# Reading a nanobody interface on a Bacillaceae glutathione peroxidase

The surface that the nanobody covered on this glutathione peroxidase from Bacillaceae was made mostly of loops, with a few helical residues among them. It mixed exposed aromatic and aliphatic side chains with polar groups and the positive charges of lysine and arginine. Structure prediction supplied every complex and every verdict on binding described here; nothing was measured in the laboratory.

Target sequence: MNNFYDIKAVNSRKEEVSMNAYKGKPLLIVNVASNCVFSKQYKLLEEIYQKYKGRGLNVLAFPSNDHGNQEPGSLDEIINFCHSNFNVSFEIFNKIHTVGIRRHPLFSWLVNHSEDQRDIKWNFEKFIISRDGKLVQRFESTVRPTNPKITSLIENLIKDNGAQKYDGRV

Starting nanobody (VHH): QVQLQESGGGLVQAGGSLRLSCAASGSNFVENAMGWYRQAPGKQREFVAISYEDDTNYAGSVKGRFTISRDNAKNTVYLQMNSLEPEDTAVYYCNVLTEYGQYWGQGTQVTVSA

Predicted starting complex, target first:
């Protein structure tokens, strides 16, 4: 039973990064693909990242070719696509598998901690992680990053870190 | 609950054409992605085509020969299959991705004879 913060992934610079680097920060984790009908969601992910990064949100994108072969390119081609088309500034990791025997440990953890433990079905599923490394909610591909269900959840998670409530009674 | 009804399968000679239809019904299909998969005997189910909003995408093996389209007023997705080859023989499944999950039709048989 692995702690979320012990999980490691390879970033765009081919460096191994522990999820512990994001301790204390809410995360939006997404499996992505450049040639997907949902690729316009990159723009919405960037909007969400820009809106909330100053309050601790990180967006972590993991390219995968597992769903419809819609991410066949190299990591360099993927990054160039994301930058050129959507000016993406959030972290894009090295390409991984989201299903099957070669499934990356991060996606094994995400699926195993989701309510129904269903396999990832398509590109642009979303996983929200609390500041203490718990999977809060998983969203299907068609739920846009800017959907109120997602943004309200992000607002709640960011607010919990930002203030100690004063009771007002003395 | 989304319910899916496929039609249009059958037997056709190589080089021929077929048009598949899949009507979606139920309360949960707003802003859905609709698509097609296929499964040949002894093989895993494979992606064929998907439509979402104004965008479409295809498996490489069918690109240029198959066209997905949809009629949002009827909640129906179509697959026009041209220049059919024996390798296109499979059960074709309608697929709908919603915010609540993924739904499948029962499948329709397409058989392409040499």
């Amino acid at each position: 039973m692995n702690n979320f913060y012990d999980i490691k992934a390879v970033n765009s610079r081919k460096e191994e990064v522990s999820m512990n680097a994001y301790k204390g920060k809410p995360l939006l984790i997404v499996n992505v693909a450049s040639n997907c009908v949902f690729s316009k969601q990159y723009k919405l992910l960037e909007e969400i990242y820009q809106k909330y990064k100053g309050r601790g949100l990180n967006v972590l994108a993991f390219p995968s070719n597992d769903h419809g072969n819609q991410e066949p390119g190299s990591l360099d081609e993927i990054i160039n696509f994301c930058h050129s088309n959507f000016n993406v500034s959030f972290e894009i990791f090295n390409k991984i598998h989201t299903v099957g025997i070669r499934r990356h440990p991060l996606f094994s953890w995400l699926v195993n901690h989701s309510e129904d433990q269903r396999d990832i079905k398509w590109n642009f599923e979303k996983f929200i992680i609390s500041r203490d490394g718990k999977l809060v909610q998983r969203f299907e591909s068609t739920v846009r990053p800017t959907n109120p269900k997602i943004t309200s959840l992000i607002e709640n998670l960011i607010k919990d870190n930002g203030a100690q409530k004063y009771d007002g009674r003395v | 609950q989304v319910q899916l009804q496929e039609s249009g399968g059958g037997l056709v000679q190589a080089g021929g054409s077929l048009r598949l239809s899949c009507a979606a019904s139920g309360s949960n299909f707003v802003e859905n992605a609709m698509g097609w998969y296929r499964q040949a005997p002894g093989k895993q189910r494979e992606f064929v085509a998907i439509s979402y909003e104004d965008d479409t995408n295809y498996a490489g093996s069918v690109k240029g020969r198959f066209t997905i389209s949809r009629d949002n007023a009827k909640n129906t997705v179509y697959l026009q299959m041209n220049s059919l080859e024996p390798e296109d023989t499979a059960v074709y499944y309608c697929n709908v991705l919603t915010e609540y999950g993924q739904y499948w039709g029962q499948g329709t048989q397409v058989t392409v004879s040499a």

Residues are numbered sequentially along each chain, without an antibody numbering scheme. Each design made a single change to the parent sequence, meaning the best binder found up to that point.

## G101R in CDR3

With G101R, the design ranked lower than the parent sequence. The binder's Gly101 had only grazed the target's Glu140, and arginine did the same, forming no salt bridge despite its opposite charge. Elsewhere, the binder's Tyr52 met the target's Thr142, and its Tyr100 hydrogen-bonded to the target's Lys149. These gains do not explain the decline, though the loop may have needed glycine's backbone freedom. Gly101 stayed.

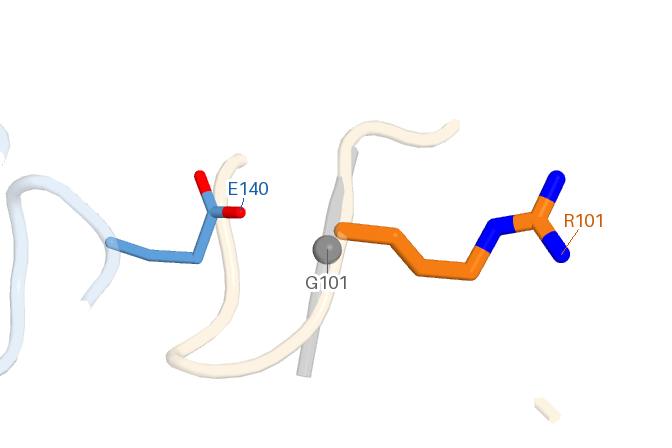
G101R is shown near Glu140, with the old residue in gray, the new side chain in orange and the target in blue. In every panel, a dashed line is a polar contact in that particular model; the text counts only contacts that most of the models share.

## N57S in CDR2

Predicted affinity increased with N57S. The binder's Asn57 had hydrogen-bonded to the backbone of the target's Asn35, whereas serine bonded to the target's Gln70. A short hydroxyl-bearing side chain may have fitted more easily between these polar loops. The change was carried forward into the parent sequence.

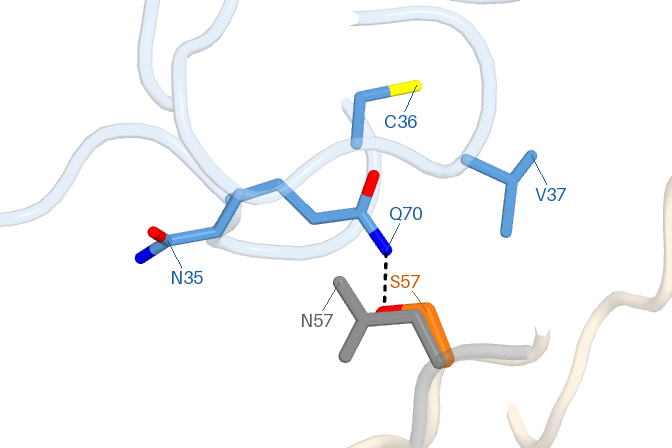
N57S is shown with the target's Asn35, Cys36, Val37 and Gln70.

## D55Y in CDR2

D55Y made the nanobody much less likely to bind, by the model. The binder's Asp55 had rested against the target's Val37 and formed a salt bridge with its Lys40. The tyrosine variant could not be placed reliably, so its contacts were unknown. Trading a compact negative side chain for a bulky neutral ring plausibly cost both charge pairing and fit. Asp55 was retained.

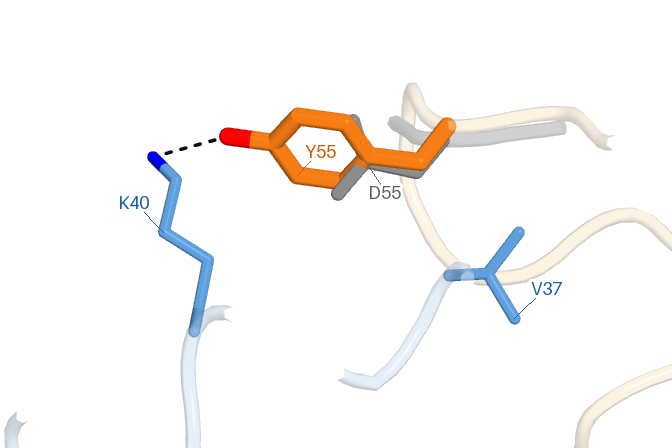
D55Y is shown with the target's Val37 and Lys40.

## E53D in CDR2

E53D was predicted to be tolerated, ranking about level with the parent sequence. The binder's Glu53 had formed a salt bridge with the target's Arg144, which aspartate, shorter by a methylene group, scarcely reached. The binder's Tyr52 gained a hydrogen bond to that same arginine, perhaps offsetting the loss. With no clear benefit, Glu53 stayed.

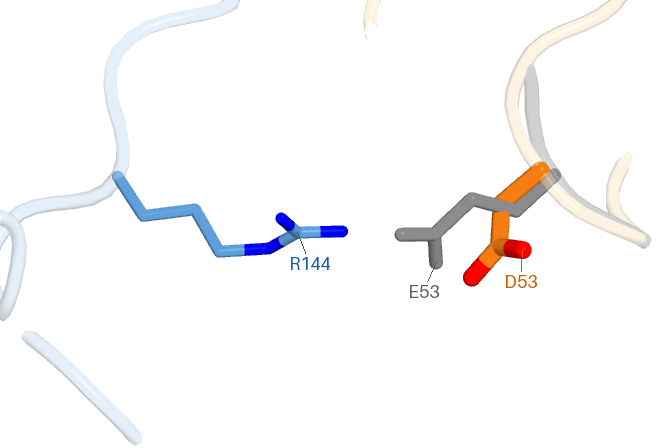
E53D is shown beside the target's Arg144.

## L97F in CDR3

The calculation disfavored L97F. Both leucine and phenylalanine at this binder position lay against the target's Trp122. The binder's framework Tyr37 also gained contact with Trp122, and its Gln102 hydrogen-bonded to the backbone of the target's Lys121. The added contacts leave the result unexplained, although a rigid ring may have been awkward to accommodate. The change was dropped.

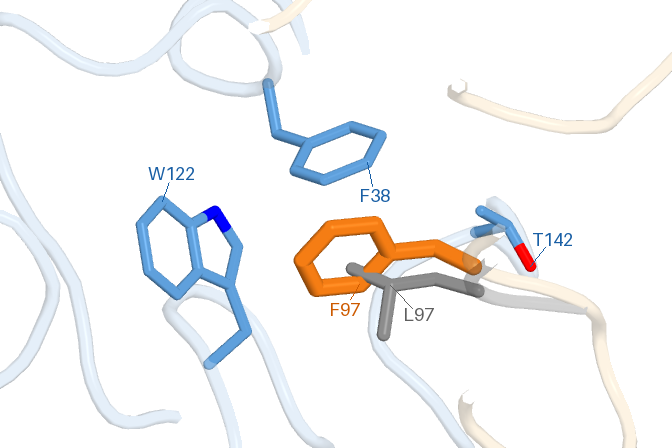
L97F is shown among the target's Phe38, Trp122 and Thr142.

## L97Y in CDR3

Predicted affinity decreased with L97Y. Tyrosine preserved leucine's contact with the target's Trp122, but its hydroxyl found no hydrogen-bonding partner on the target, and the binder's Gln102 lost its packing against the target's Lys121. Since phenylalanine had also fallen short, the shared ring shape seemed a likelier cause than the hydroxyl. The parent sequence kept Leu97.

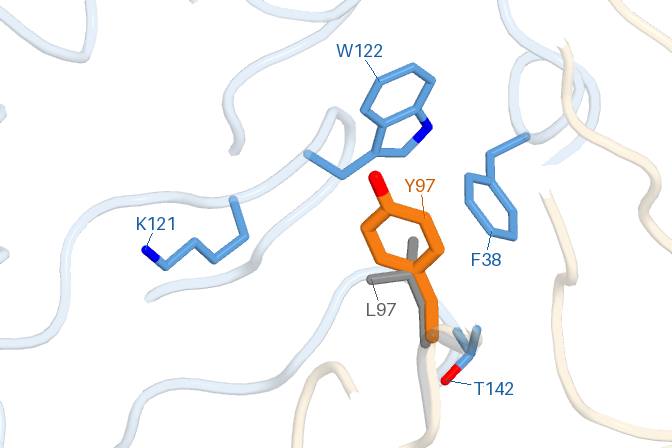
L97Y is shown with the target's Phe38, Lys121, Trp122 and Thr142.

## E99D in CDR3

E99D left predicted affinity essentially unchanged. The binder's Glu99 had made a backbone hydrogen bond to the target's Thr142 and a salt bridge to its Lys149. Aspartate kept the backbone bond and gave up the salt bridge, while adding a further hydrogen bond to Thr142 and contact with the target's Val143. The shorter acid apparently found nearer partners of similar value. Glu99 remained.

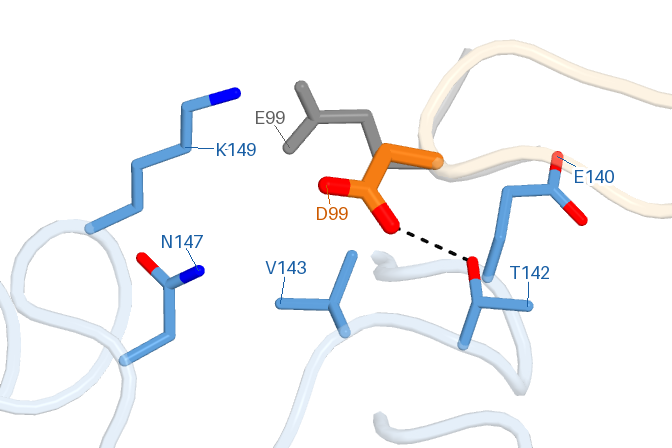
E99D is shown with nearby target residues, including Thr142, Val143 and Lys149.

## L97V in CDR3

L97V was predicted to be severely damaging. Where the binder's leucine had reached the target's Trp122, the valine variant yielded no trustworthy arrangement of the complex. Valine is shorter and branches next to the backbone, so it may have left a gap beside the tryptophan. Together with the aromatic variants, this suggested that hydrophobicity needed the proper reach and shape. Valine was not adopted.

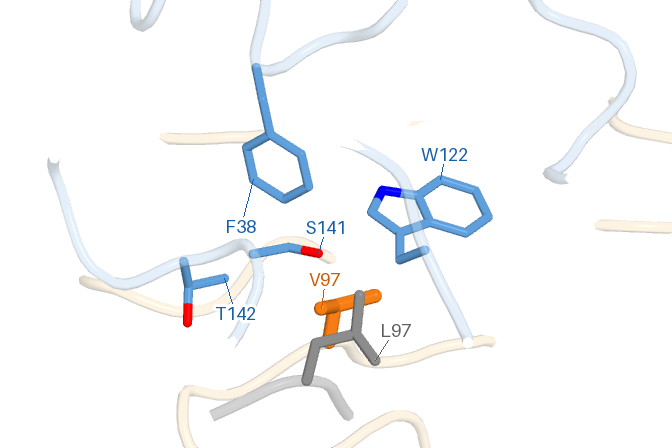
L97V is shown with the target's Phe38, Trp122, Ser141 and Thr142.

## Y52R in CDR2

The design carrying Y52R ranked far lower. The binder's Tyr52 had covered the target's Val37 and Phe38, and with arginine the model found no dependable binding position. A flexible, charged side chain was probably a poor substitute for a flat ring on this hydrophobic patch, especially with the target's positive Lys40 and Arg144 nearby. Tyr52 was kept.

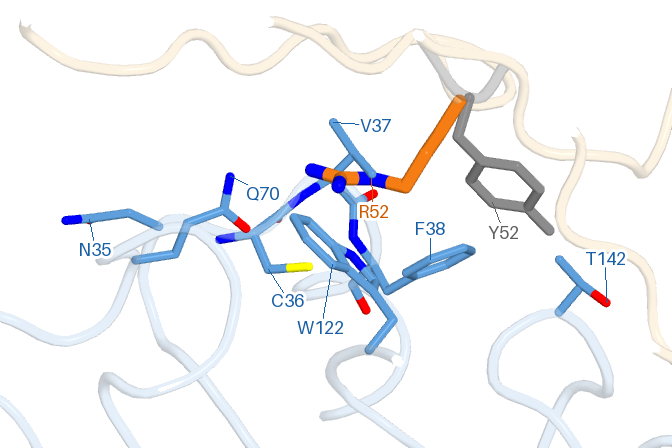
The Y52R variant is laid onto the earlier design's pose, with target residues including Val37, Phe38 and Trp122.

## E99Y in CDR3

By the model, E99Y left the nanobody far less likely to bind. Tyrosine retained the backbone hydrogen bond to the target's Thr142 and lay against its Val143 and Lys149, with a hydrogen bond to the lysine replacing glutamate's salt bridge. Aspartate had lost that bridge without penalty, so its absence alone was an insufficient explanation. The position more likely preferred a negative charge, modest bulk or both. Glu99 stayed in place.

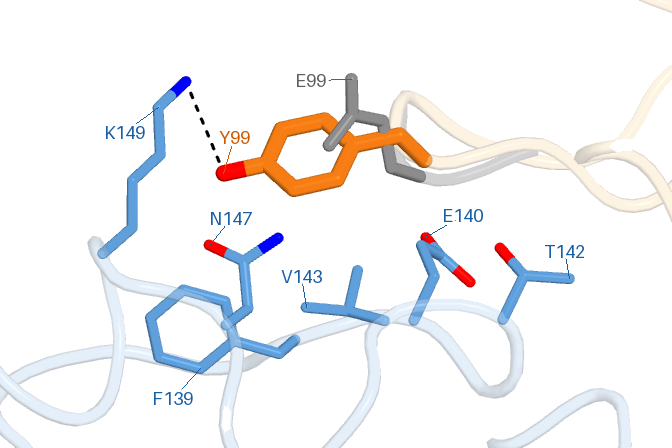
E99Y is shown with surrounding target residues, including Thr142, Val143 and Lys149.

## S57Y in CDR2

S57Y was strongly disfavored by the calculation. The binder's serine had hydrogen-bonded to the target's Gln70, whereas tyrosine spread over its Asn35, Cys36 and Val37 without that bond.

Other binder residues changed partners too. Tyr52 gained packing and a hydrogen bond at the target's Thr142, the latter to its backbone; Asp55 exchanged packing against the target's Val37 for Lys40; and Gln102 lost its packing with the target's Lys121. The ring seemed to disturb a fit that smaller polar residues allowed. Ser57 was retained.

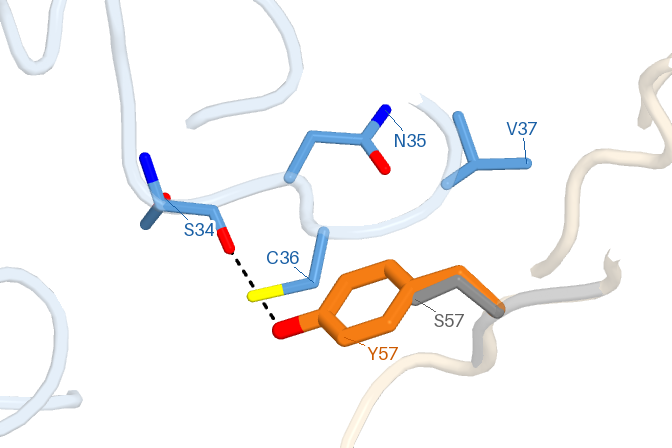
S57Y is shown with the old binder laid onto the new pose, beside the target's Ser34, Asn35, Cys36 and Val37.

## L97M in CDR3

L97M was predicted to be advantageous. Leucine had contacted the target's Trp122, and methionine reached both Trp122 and Phe38. The binder's Tyr37 also came against Trp122, while its Ile50 lost contact with that tryptophan and its Gln102 eased away from the target's Lys121.

Methionine's long, unbranched chain could probably bend between the target's aromatic residues in a way that rigid rings and short valine could not. The Tyr37 contact was unlikely to be the whole explanation, because it had also appeared with phenylalanine. Met97 joined Ser57 in the parent sequence.

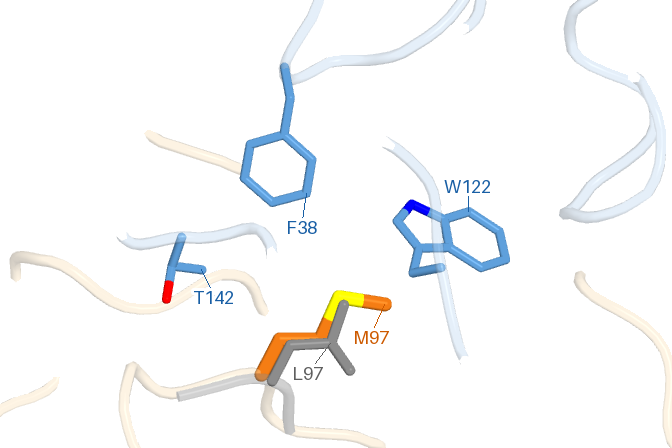
L97M is shown with the target's Phe38, Trp122 and Thr142.

## Y52W in CDR2

Y52W ranked about the same as the parent sequence. Tryptophan maintained tyrosine's contacts with the target's Val37 and Phe38 and extended to its Lys40, Gln41 and Arg144. The binder's Glu53 also gained a salt bridge with Lys40. The wider footprint brought no clear predicted gain, suggesting that either ring covered the important patch adequately. Tyr52 remained.

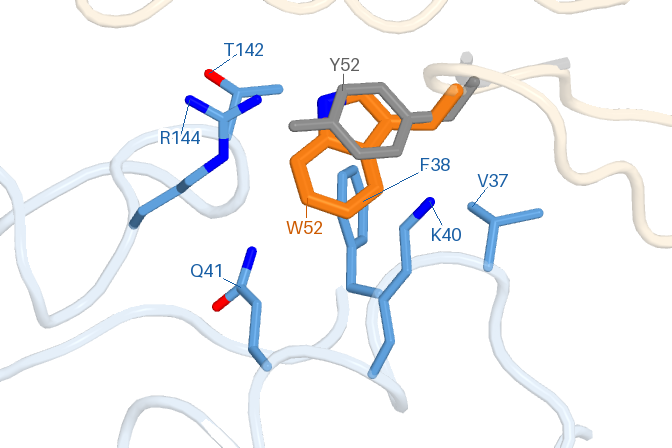
Y52W is shown with the target's Val37, Phe38, Lys40, Gln41, Thr142 and Arg144.

## Y52I in CDR2

Predicted affinity decreased sharply with Y52I. Isoleucine still touched the target's Val37 and Phe38, but the binder's Ala33 lost contact with Phe38. The binder's Asp55 shifted its packing from Val37 to the target's Lys40, and its Ser57 moved against Val37. Given the tryptophan and arginine results, a broad aromatic face appeared to support this region better than a branched or charged chain. The change was discarded.

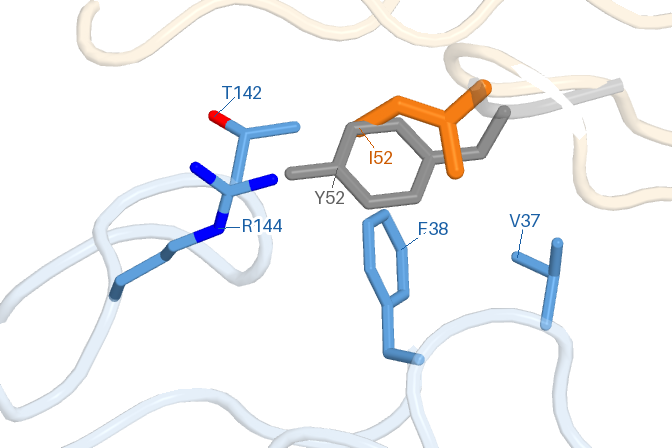
Y52I is shown with the target's Val37, Phe38, Thr142 and Arg144.

## Q102I in CDR3

The calculation was indifferent to Q102I. The binder's Gln102 by now only brushed the target's Lys121 and Trp122, and isoleucine settled against Lys121. A lysine's hydrocarbon stem can accept nonpolar contact, but this one apparently contributed little. Gln102 was kept.

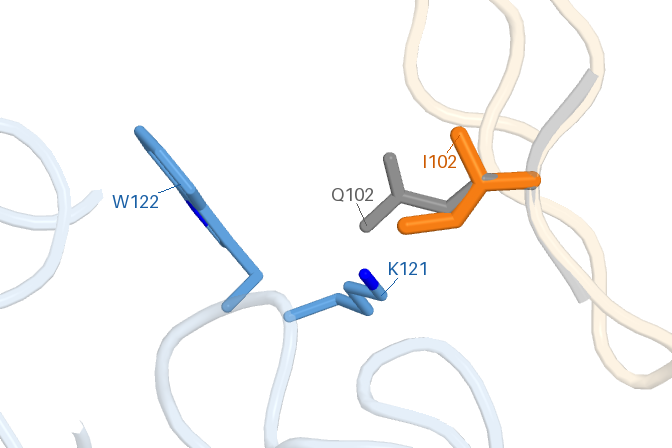
Q102I is shown beside the target's Lys121 and Trp122.

## The final design

The best design overall carried N57S and L97M. It ranked far higher than the starting nanobody, and its interface was predicted with confidence. In this complex, the binder's Ser57 hydrogen-bonded to both the target's Gln70 and the backbone of its Asn35.

Final sequence: QVQLQESGGGLVQAGGSLRLSCAASGSNFVENAMGWYRQAPGKQREFVAISYEDDTSYAGSVKGRFTISRDNAKNTVYLQMNSLEPEDTAVYYCNVMTEYGQYWGQGTQVTVSA

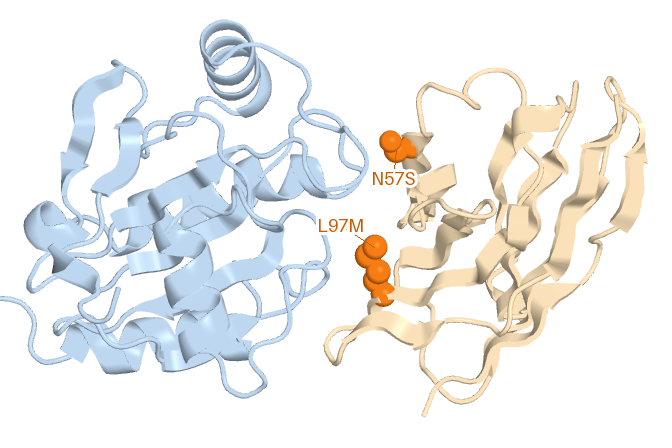
The whole final complex is shown with the target in pale blue, the binder in pale orange and the changed side chains, Ser57 and Met97, as orange spheres.

## What this target wants from a binder

The predictions favored close coverage of the target's Val37, Phe38 and Trp122. That called for an aromatic residue, tyrosine or tryptophan, at binder position 52 and a long, flexible hydrophobic one, best methionine, at 97. The binder's Ala33, Tyr37, Phe47 and Ile50 completed this packing but were never varied.

Around that core, the calculation preferred a small polar serine at binder position 57 and acids facing the target's positive residues: Asp55 toward Lys40, Glu53 toward Arg144 and Glu99 toward Lys149. Aspartate served about equally at 53 and 99, and position 102 accepted glutamine or isoleucine. The backbone of the binder's Thr98 and Glu99 anchored CDR3 to the target's Thr142.

By the same predictions, a binder should avoid tyrosine at 55, 57 and 99, phenylalanine, tyrosine or valine at 97, arginine or isoleucine at 52, and arginine at 101. Extra contacts alone did not ensure higher predicted affinity; side-chain shape and charge appeared to matter more.